Q: What is the target, and what are the starting sequences?

A: The target is a nucleotidyltransferase family protein from Pseudobdellovibrionaceae, possibly a single domain of it. The binder is a helical minibinder of 76 residues. All structures and binding effects here are inferred by computation, not observed.

Q: For reference, the target reads: MKISKEMSRKQFAAAVVQQLEKHSISCVLVGGACVSIYTDEKHASKDLDFISPSSQENIEKALAEIGFERKGRYFNHPDSELYVEFPTGPVAIGNRIPVKPEGELKVQKTTIQMLSPTQSVMDRLSAWFHWNDRRSLIHALWICEKQPVSIDKIRRWAANENSEEKFGQFLEQYKKLSKK

The starting binder reads: SYSLRNAQKAFFYLVNEHGDRLDESDREELESLMEKLKRLFSELQDSPSDELEDELDEALSEFENVASRVKAWINR

Predicted structure:
């Protein structure tokens, strides 16, 4: 799969994953790109975050073969406005670490491992709980509008995050969505 | 944004779980950078701008550099 500016976010992510798999490098899509995918691009950011156990050096060598250039923490490609970052692992959601990603997305022959819709909601809510990030609260609600999620799983996790009050604020707005 | 959550995790690990192994200057530096990150994030929420995003990215890079150095020191 060749990087081009006509690629969707899903196709771009798949091209990155395919190249990394060629080098036996595993990765998991996390962060705002999951929100974009689960909301049919209602959230649109240019960066994609992947967690990988491989070194930045090995990732850089692999991505350079298909034209990526590293600039600090970011990997850019001249034929795309999207770019990638590899934050330090393991996968975490709030204070829960490690987390096994439960979502996947199939693009042609490539399978992208990623947070599930429920896990993406929890990831956004962790920013609401711990950083007072109102935009992440809105992103969580946007996922809930488009995806089935487990409110019971989120509630139990929020209790373990000592964040039941802020969970209550999310739940109040979530219930407004459920009123049709 | 996932990088900010990773910074918070690194801070908790180094300062809250291993704080008694830190010298005072390293602990103060990490605390100061975390306060700066939270301040810049709050300002960005109130008044989004490319300048504030750049400041946040620079502060995050600085925090990660310090955190990596301190983590390596603790694990030696």
């Amino acid at each position: 799969m060749k990087i081009s500016k006509e690629m969707s976010r899903k196709q771009f992510a798949a091209a990155v994953v395919q190249q990394l798999e060629k080098h036996s490098i595993s990765c998991v899509l996390v962060g705002g790109a999951c929100v974009s995918i689960y909301t049919d691009e209602k959230h649109a950011s240019k960066d994609l975050d992947f967690i990988s156990p491989s070194s930045q050096e090995n990732i850089e060598k692999a991505l350079a073969e298909i034209g990526f250039e590293r600039k600090g923490r970011y990997f850019n490609h001249p034929d795309s406005e999207l770019y990638v970052e590899f934050p330090t692992g393991p996968v975490a959601i709030g204070n829960r670490i490690p987390v096994k990603p439960e979502g996947e997305l199939k693009v042609q022959k490539t399978t992208i491992q990623m947070l599930s819709p429920t896990q993406s909601v929890m990831d956004r809510l962790s920013a609401w709980f711990h950083w007072n990030d109102r935009r992440s609260l809105i992103h969580a609600l946007w996922i809930c509008e488009k995806q089935p999620v487990s409110i019971d799983k989120i509630r139990r996790w929020a209790a373990n995050e000592n964040s039941e009050e802020k969970f209550g604020q999310f739940l109040e707005q979530y219930k407004k969505l459920s009123k049709k | 944004s996932y990088s900010l959550r990773n910074a918070q995790k690194a801070f908790f690990y180094l300062v809250n779980e291993h704080g008694d192994r830190l010298d005072e200057s390293d602990r103060e530096e990490l605390e100061s950078l975390m306060e700066k990150l939270k301040r810049l994030f709050s300002e960005l929420q109130d008044s989004p701008s490319d300048e504030l995003e750049d400041e946040l990215d620079e502060a995050l890079s600085e925090f990660e550099n310090v955190a990596s150095r301190v983590k390596a020191w603790i694990n030696r």

Where is the site?

A: It spans the target's helical residues D123, R124, H130, W131, R134 and R135, strand residue D49, and loop residues V30, G31, P87, A92, G94, N95, I97, N132, D133 and N162. The starting binder has no reliably predicted position on the target. Each mutant is compared with the working design, the best so far.

Q: What does K38I do in the binder's second helix?

A: Predicted binding is reduced. A long, charged side chain becomes a branched, nonpolar one, but neither version docks convincingly, so no contacts explain the difference. K38 stays.

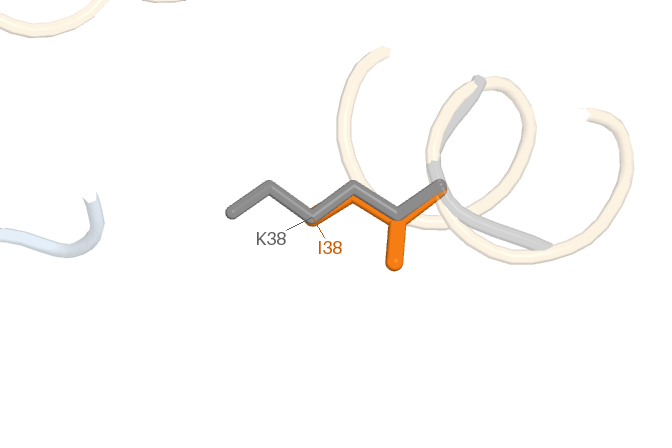
K38I with the old binder overlaid on the new pose and no target residue near enough to draw; close-ups show old side chains in gray, new ones in orange and target residues in blue. These views use one predicted model apiece and draw its polar contacts as dashes; the text goes by what most predictions agree on, which may be fewer bonds.

Q: And L4Q, in the first helix?

A: It gives a large predicted gain and becomes the working design. The binder now takes a definite pose, with Q4 against the target's W131. Glutamine can lay its methylenes on the ring while keeping a polar tip, which may suit a partly exposed spot better than leucine does.

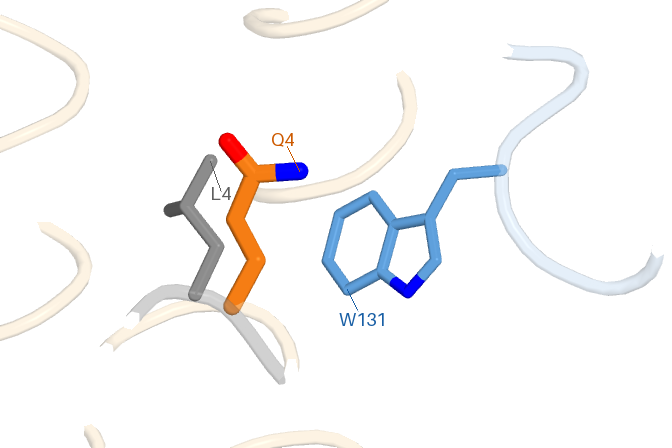
L4Q beside the target's W131.

Q: What about S61Q, in the third helix?

A: This is a predicted loss, so S61 remains. Neither serine nor the longer glutamine keeps contact with the target, and the interface offers no explanation.

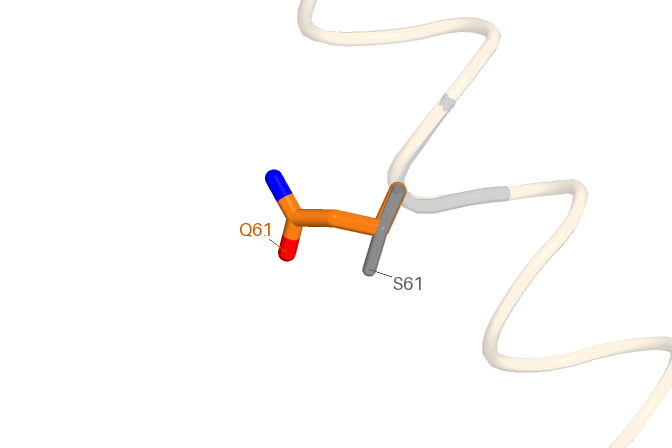
S61Q with the old binder overlaid on the new pose and no target residue within drawing range.

Q: How does K9R fare in the first helix?

A: Predicted binding is improved, and R9 is kept. Lysine hydrogen-bonds to the backbone of the target's P90 and rests on I97. Arginine gives up that bond but lies across A92, N95 and I97, so its broad, flat end probably covers this loop better. The gain comes even though binder M34 leaves W131 and binder Q45 loses its backbone hydrogen bonds to N132 and R134.

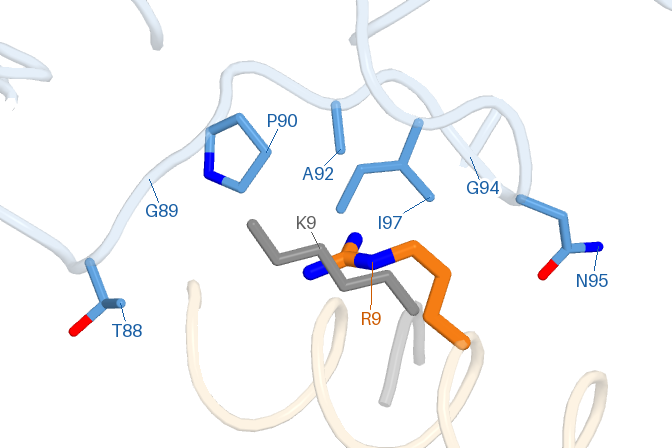
K9R with target residues including P90, A92, N95 and I97.

Q: What happens with R5H, one turn back along that helix?

A: Predicted binding is reduced, and R5 stays. Arginine forms a salt bridge with the target's D123, despite the like charge of R124 nearby. Histidine, shorter and mostly neutral, rests on A127 instead, and the pose shifts. Binder Q4 and Q8 gain hydrogen bonds to D133 and W131, and N6 meets P87, but R9 leaves N95 and I97. The new contacts apparently cannot replace the salt bridge and the loop packing.

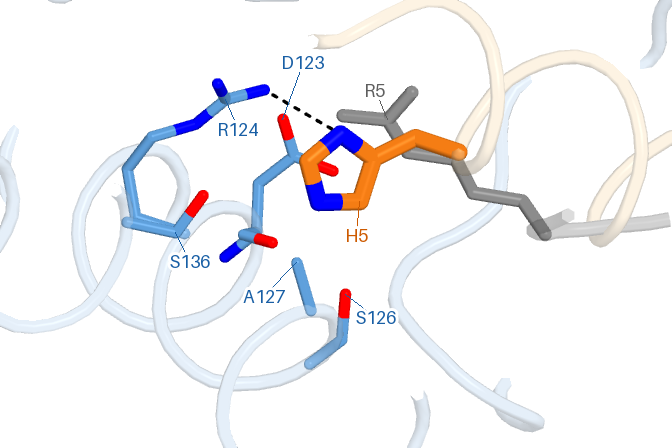
R5H with target residues including D123, R124 and A127.

Q: And R21K, toward the end of the first helix?

A: Predicted binding is essentially unchanged. Both residues are positive and neither holds on to the target, which fits a neutral result. The working design keeps R21.

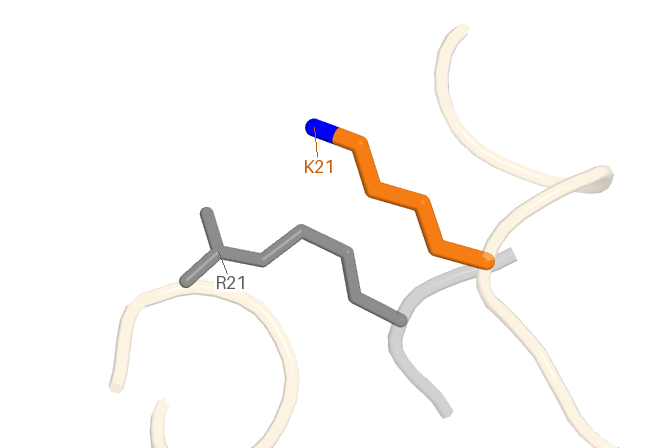
R21K, with no target residue close enough to show.

Q: What does reversing a charge with E31K do?

A: It brings a predicted gain and is carried forward. This second-helix position makes no lasting target contact before or after. Longer-range electrostatics or an effect on the binder itself could be responsible, but the contacts do not say.

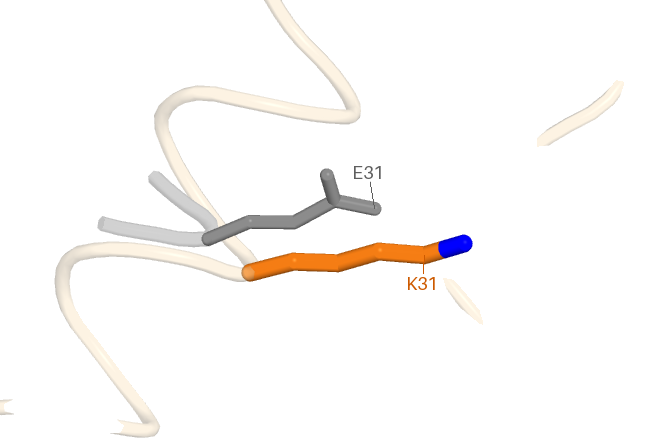
E31K, with no target residue in drawing range.

Q: And E43K, farther along the same helix?

A: Predicted binding is improved, so K43 joins the working design. Neither glutamate nor lysine engages the target steadily here, but nearby binder Q45 now leans on the target's R134. Any benefit appears to be indirect.

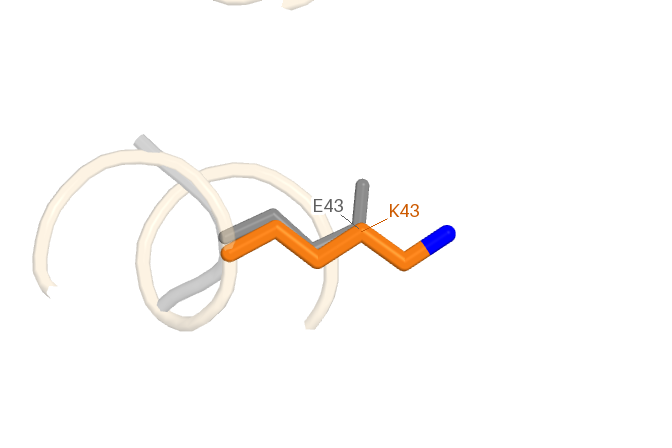
E43K, with no target residue near enough to appear.

Q: What comes of Q4P?

A: A large predicted loss, so Q4 is retained. Proline still meets the target's W131, but the binder shifts. Its Q8 trades H130 for a hydrogen bond to W131, R9 leaves N95 and bonds to the A92 backbone, A10 meets T88, and K38 loses its bond to the H130 backbone. Proline's rigid ring and missing backbone NH may alter how the start of the helix sits.

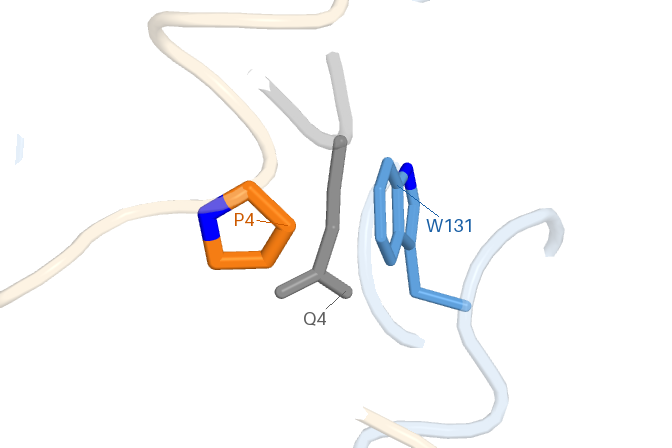
Q4P next to the target's W131.

Q: How does Q8Y turn out?

A: Predicted binding is sharply reduced, and Q8 stays. Glutamine hydrogen-bonds to the target's N95 while resting on H130, linking the loop and helix sides of the site. With tyrosine, no dependable pose remains. A stiff ring is probably too bulky for that gap and cannot mimic the amide.

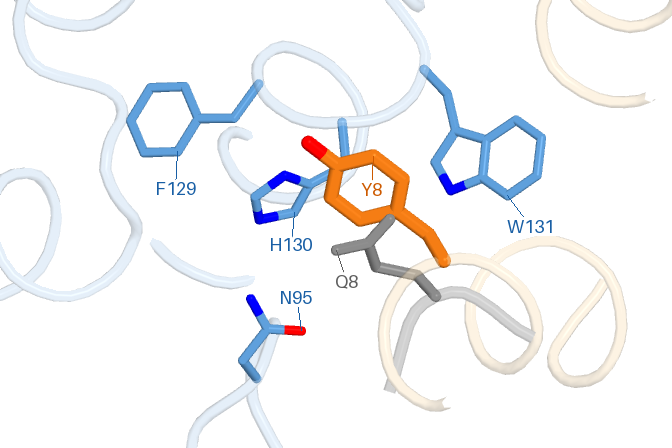
Q8Y overlaid on the earlier pose, with the target's N95, F129, H130 and W131.

Q: What about R9L?

A: The predicted loss is large, and arginine is kept. In the working design, R9 covers the target's A92, N95 and I97 and hydrogen-bonds to the G94 backbone. Leucine reaches only A92 and G94, and the pose moves, with binder Q8 bonding to W131. Together with lysine's result, this suggests that the loop favors a long hydrogen-bond donor with a broad end.

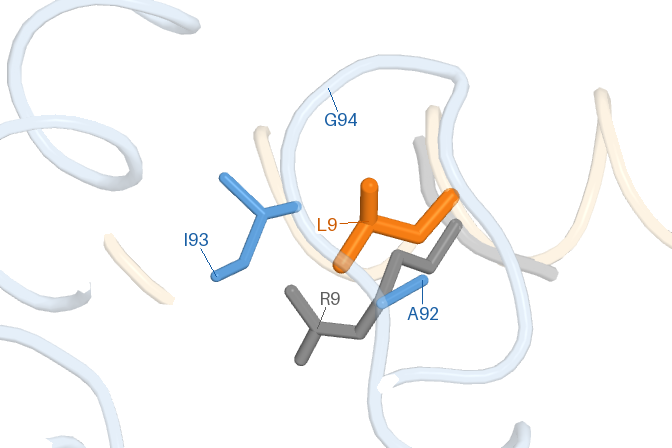
R9L with the old binder overlaid on the new pose, beside the target's A92, I93 and G94.

Q: And Q4Y?

A: Predicted binding is greatly reduced, so the substitution is dropped. Glutamine's contact with the target's W131 gives way to an uncertain pose. Aromatic rings can stack, but there may be no room for that here. Glutamine outdoes leucine, proline and tyrosine, perhaps because it is both slender and polar.

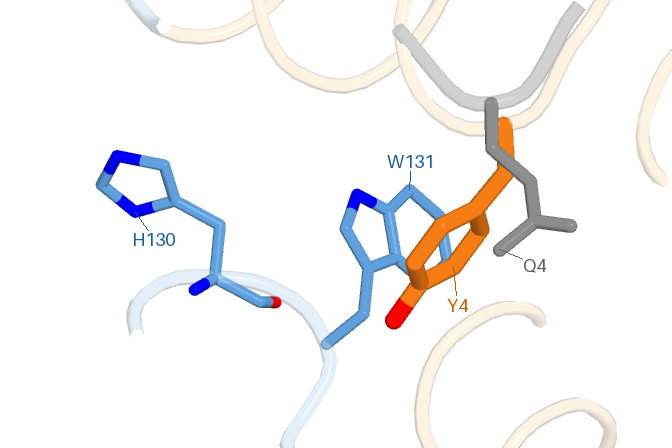
Q4Y overlaid on the earlier pose, near the target's H130 and W131.

Q: What does L37F do in the second helix?

A: It causes a large predicted loss and is not kept. Leucine sits against the target's W131, whereas the phenylalanine mutant finds no settled position. The larger ring plausibly crowds the space the tryptophan occupies.

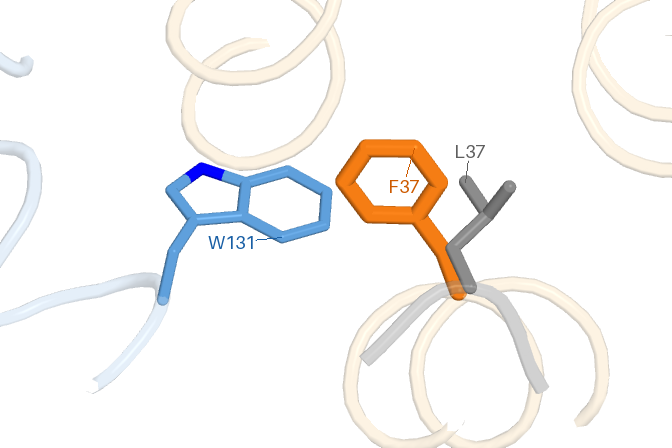
L37F overlaid on the earlier pose, beside the target's W131.

Q: What about Y2V, at the binder's N-terminus?

A: Predicted binding is much reduced, and Y2 remains. Tyrosine lies against the target's D49 and P87. Valine only grazes D49, and the binder moves. The ring's reach and flat face, well suited to packing on proline, seem to anchor this end of the helix.

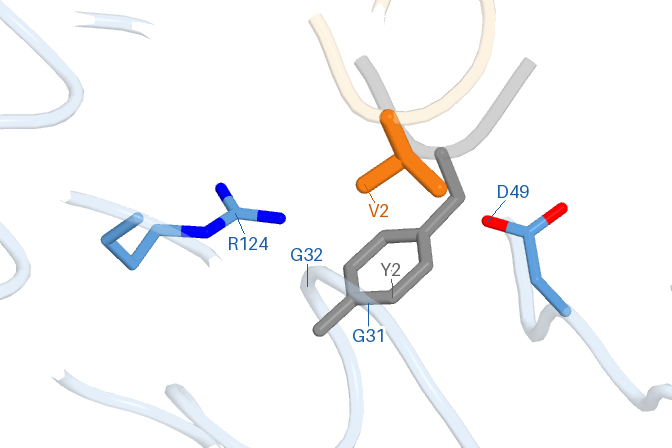
Y2V with the old binder overlaid on the new pose, near the target's G31, G32, D49 and R124.

Q: What happens when H18N, E35K and L37A are made together?

A: The result is a predicted gain, and all three enter the working design. Position 18 in the first helix and position 35 in the second have no stable target contact in either form. A37 still touches the target's W131, as leucine does. A smaller residue might ease that fit, consistent with phenylalanine's result, and E35K echoes the earlier charge reversals. None is tried alone, however, so the credit cannot be assigned.

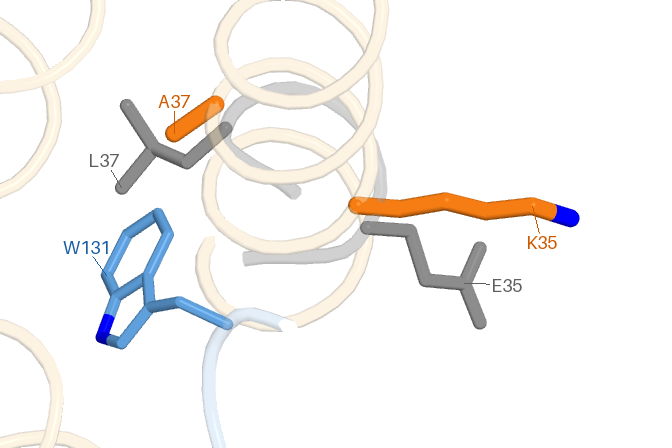
L37A and E35K with the target's W131.

Q: And the combination of Q4F, F41Y and Q45W?

A: It produces a large predicted loss, and none is adopted. Beforehand, binder Q4 rests on the target's W131, and F41 on W131 and D133. Q45 leans on R134 and again hydrogen-bonds to the N132 and R134 backbone. The mutant has no trustworthy pose. Added bulk and the loss of Q45's amide are plausible causes, but no single substitution can be blamed.

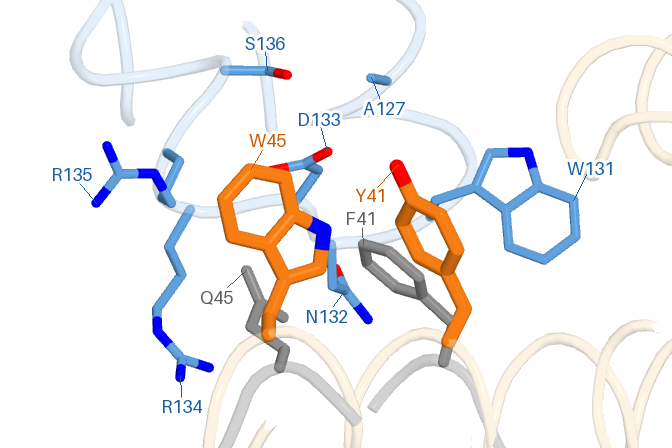
Q45W and F41Y overlaid on the earlier pose, with target residues including W131, N132, D133 and R134.

Q: How does F12L fare in the first helix?

A: Predicted binding is strongly reduced, so F12 stays. Both side chains touch the target's N95, but with leucine the pose shifts and binder Y2 loses D49. The flat ring may set the angle of the whole helix, so keeping the local contact is not enough.

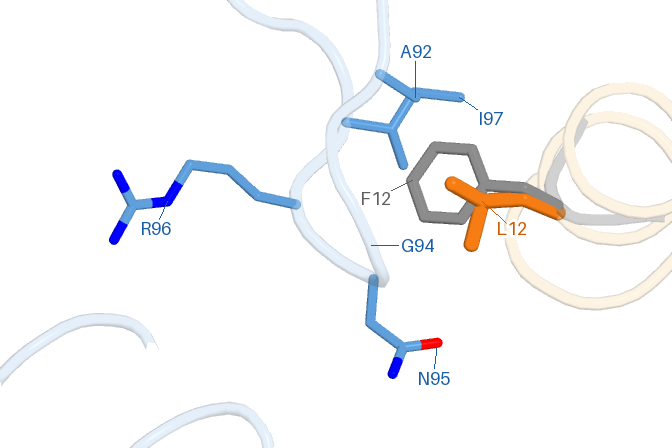
F12L with the old binder overlaid on the new pose, beside the target's A92, G94, N95, R96 and I97.

Q: What does Q45D do?

A: It gives a predicted loss, and Q45 is retained. Glutamine packs against the target's R134 and bonds to the backbone of N132 and R134. Aspartate is shorter, cannot donate a side-chain hydrogen bond, and puts negative charge near the target's D133. Binder D46 also loses its salt bridge to R134. Repulsion and the missing bonds probably both contribute.

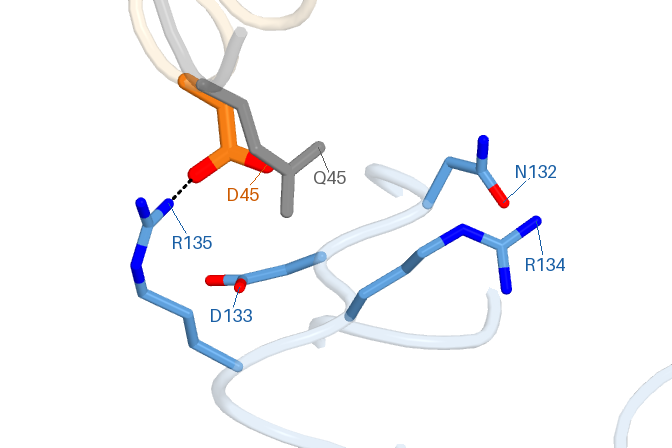
Q45D with the target's N132, D133, R134 and R135.

Q: Which design is best overall?

A: The one carrying L4Q, K9R, H18N, E31K, E35K, L37A and E43K. It shows a large predicted gain over the start, and its interface is modelled with confidence.

Its sequence is: SYSQRNAQRAFFYLVNENGDRLDESDREELKSLMKKAKRLFSKLQDSPSDELEDELDEALSEFENVASRVKAWINR

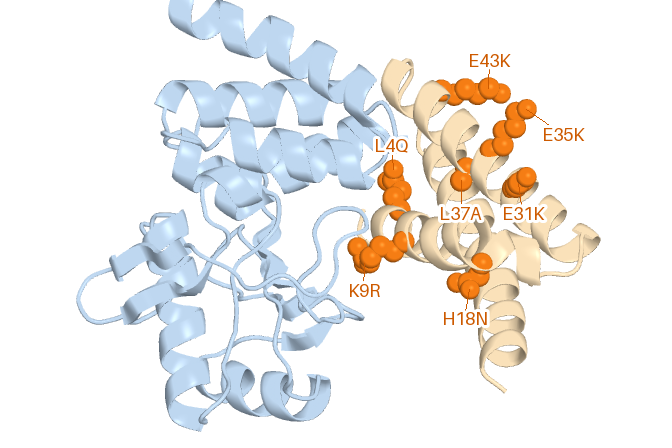
The final complex, with the target in pale blue, the binder in pale orange and side chains that differ from the start as orange spheres.

Q: What does this target want from a binder?

A: The predictions favor a close fit around the target's W131, provided by binder Q4, M34, A37, K38 and F41, with K38 also bonding to the H130 backbone. Position 4 does best with a slender polar side chain, and position 37 with a small or aliphatic one.

Along the first helix, they favor an aromatic Y2 against the target's D49 and P87, a positive R5 for D123, and glutamine at position 8 beside H130. The target's loop from A92 to I97 prefers long, hydrogen-bonding R9 and the ring of F12. On the second helix, neutral Q45 serves the backbone of N132 and R134, while acidic D46 pairs with R134's charge. Away from the interface, lysine is favored over glutamate at positions 31 and 43, for unclear reasons.

The changes to avoid are aromatics at positions 4, 8 and 37, proline at 4, shorter side chains at 2, 5, 9 and 12, and a negative charge at 45, next to the target's D133.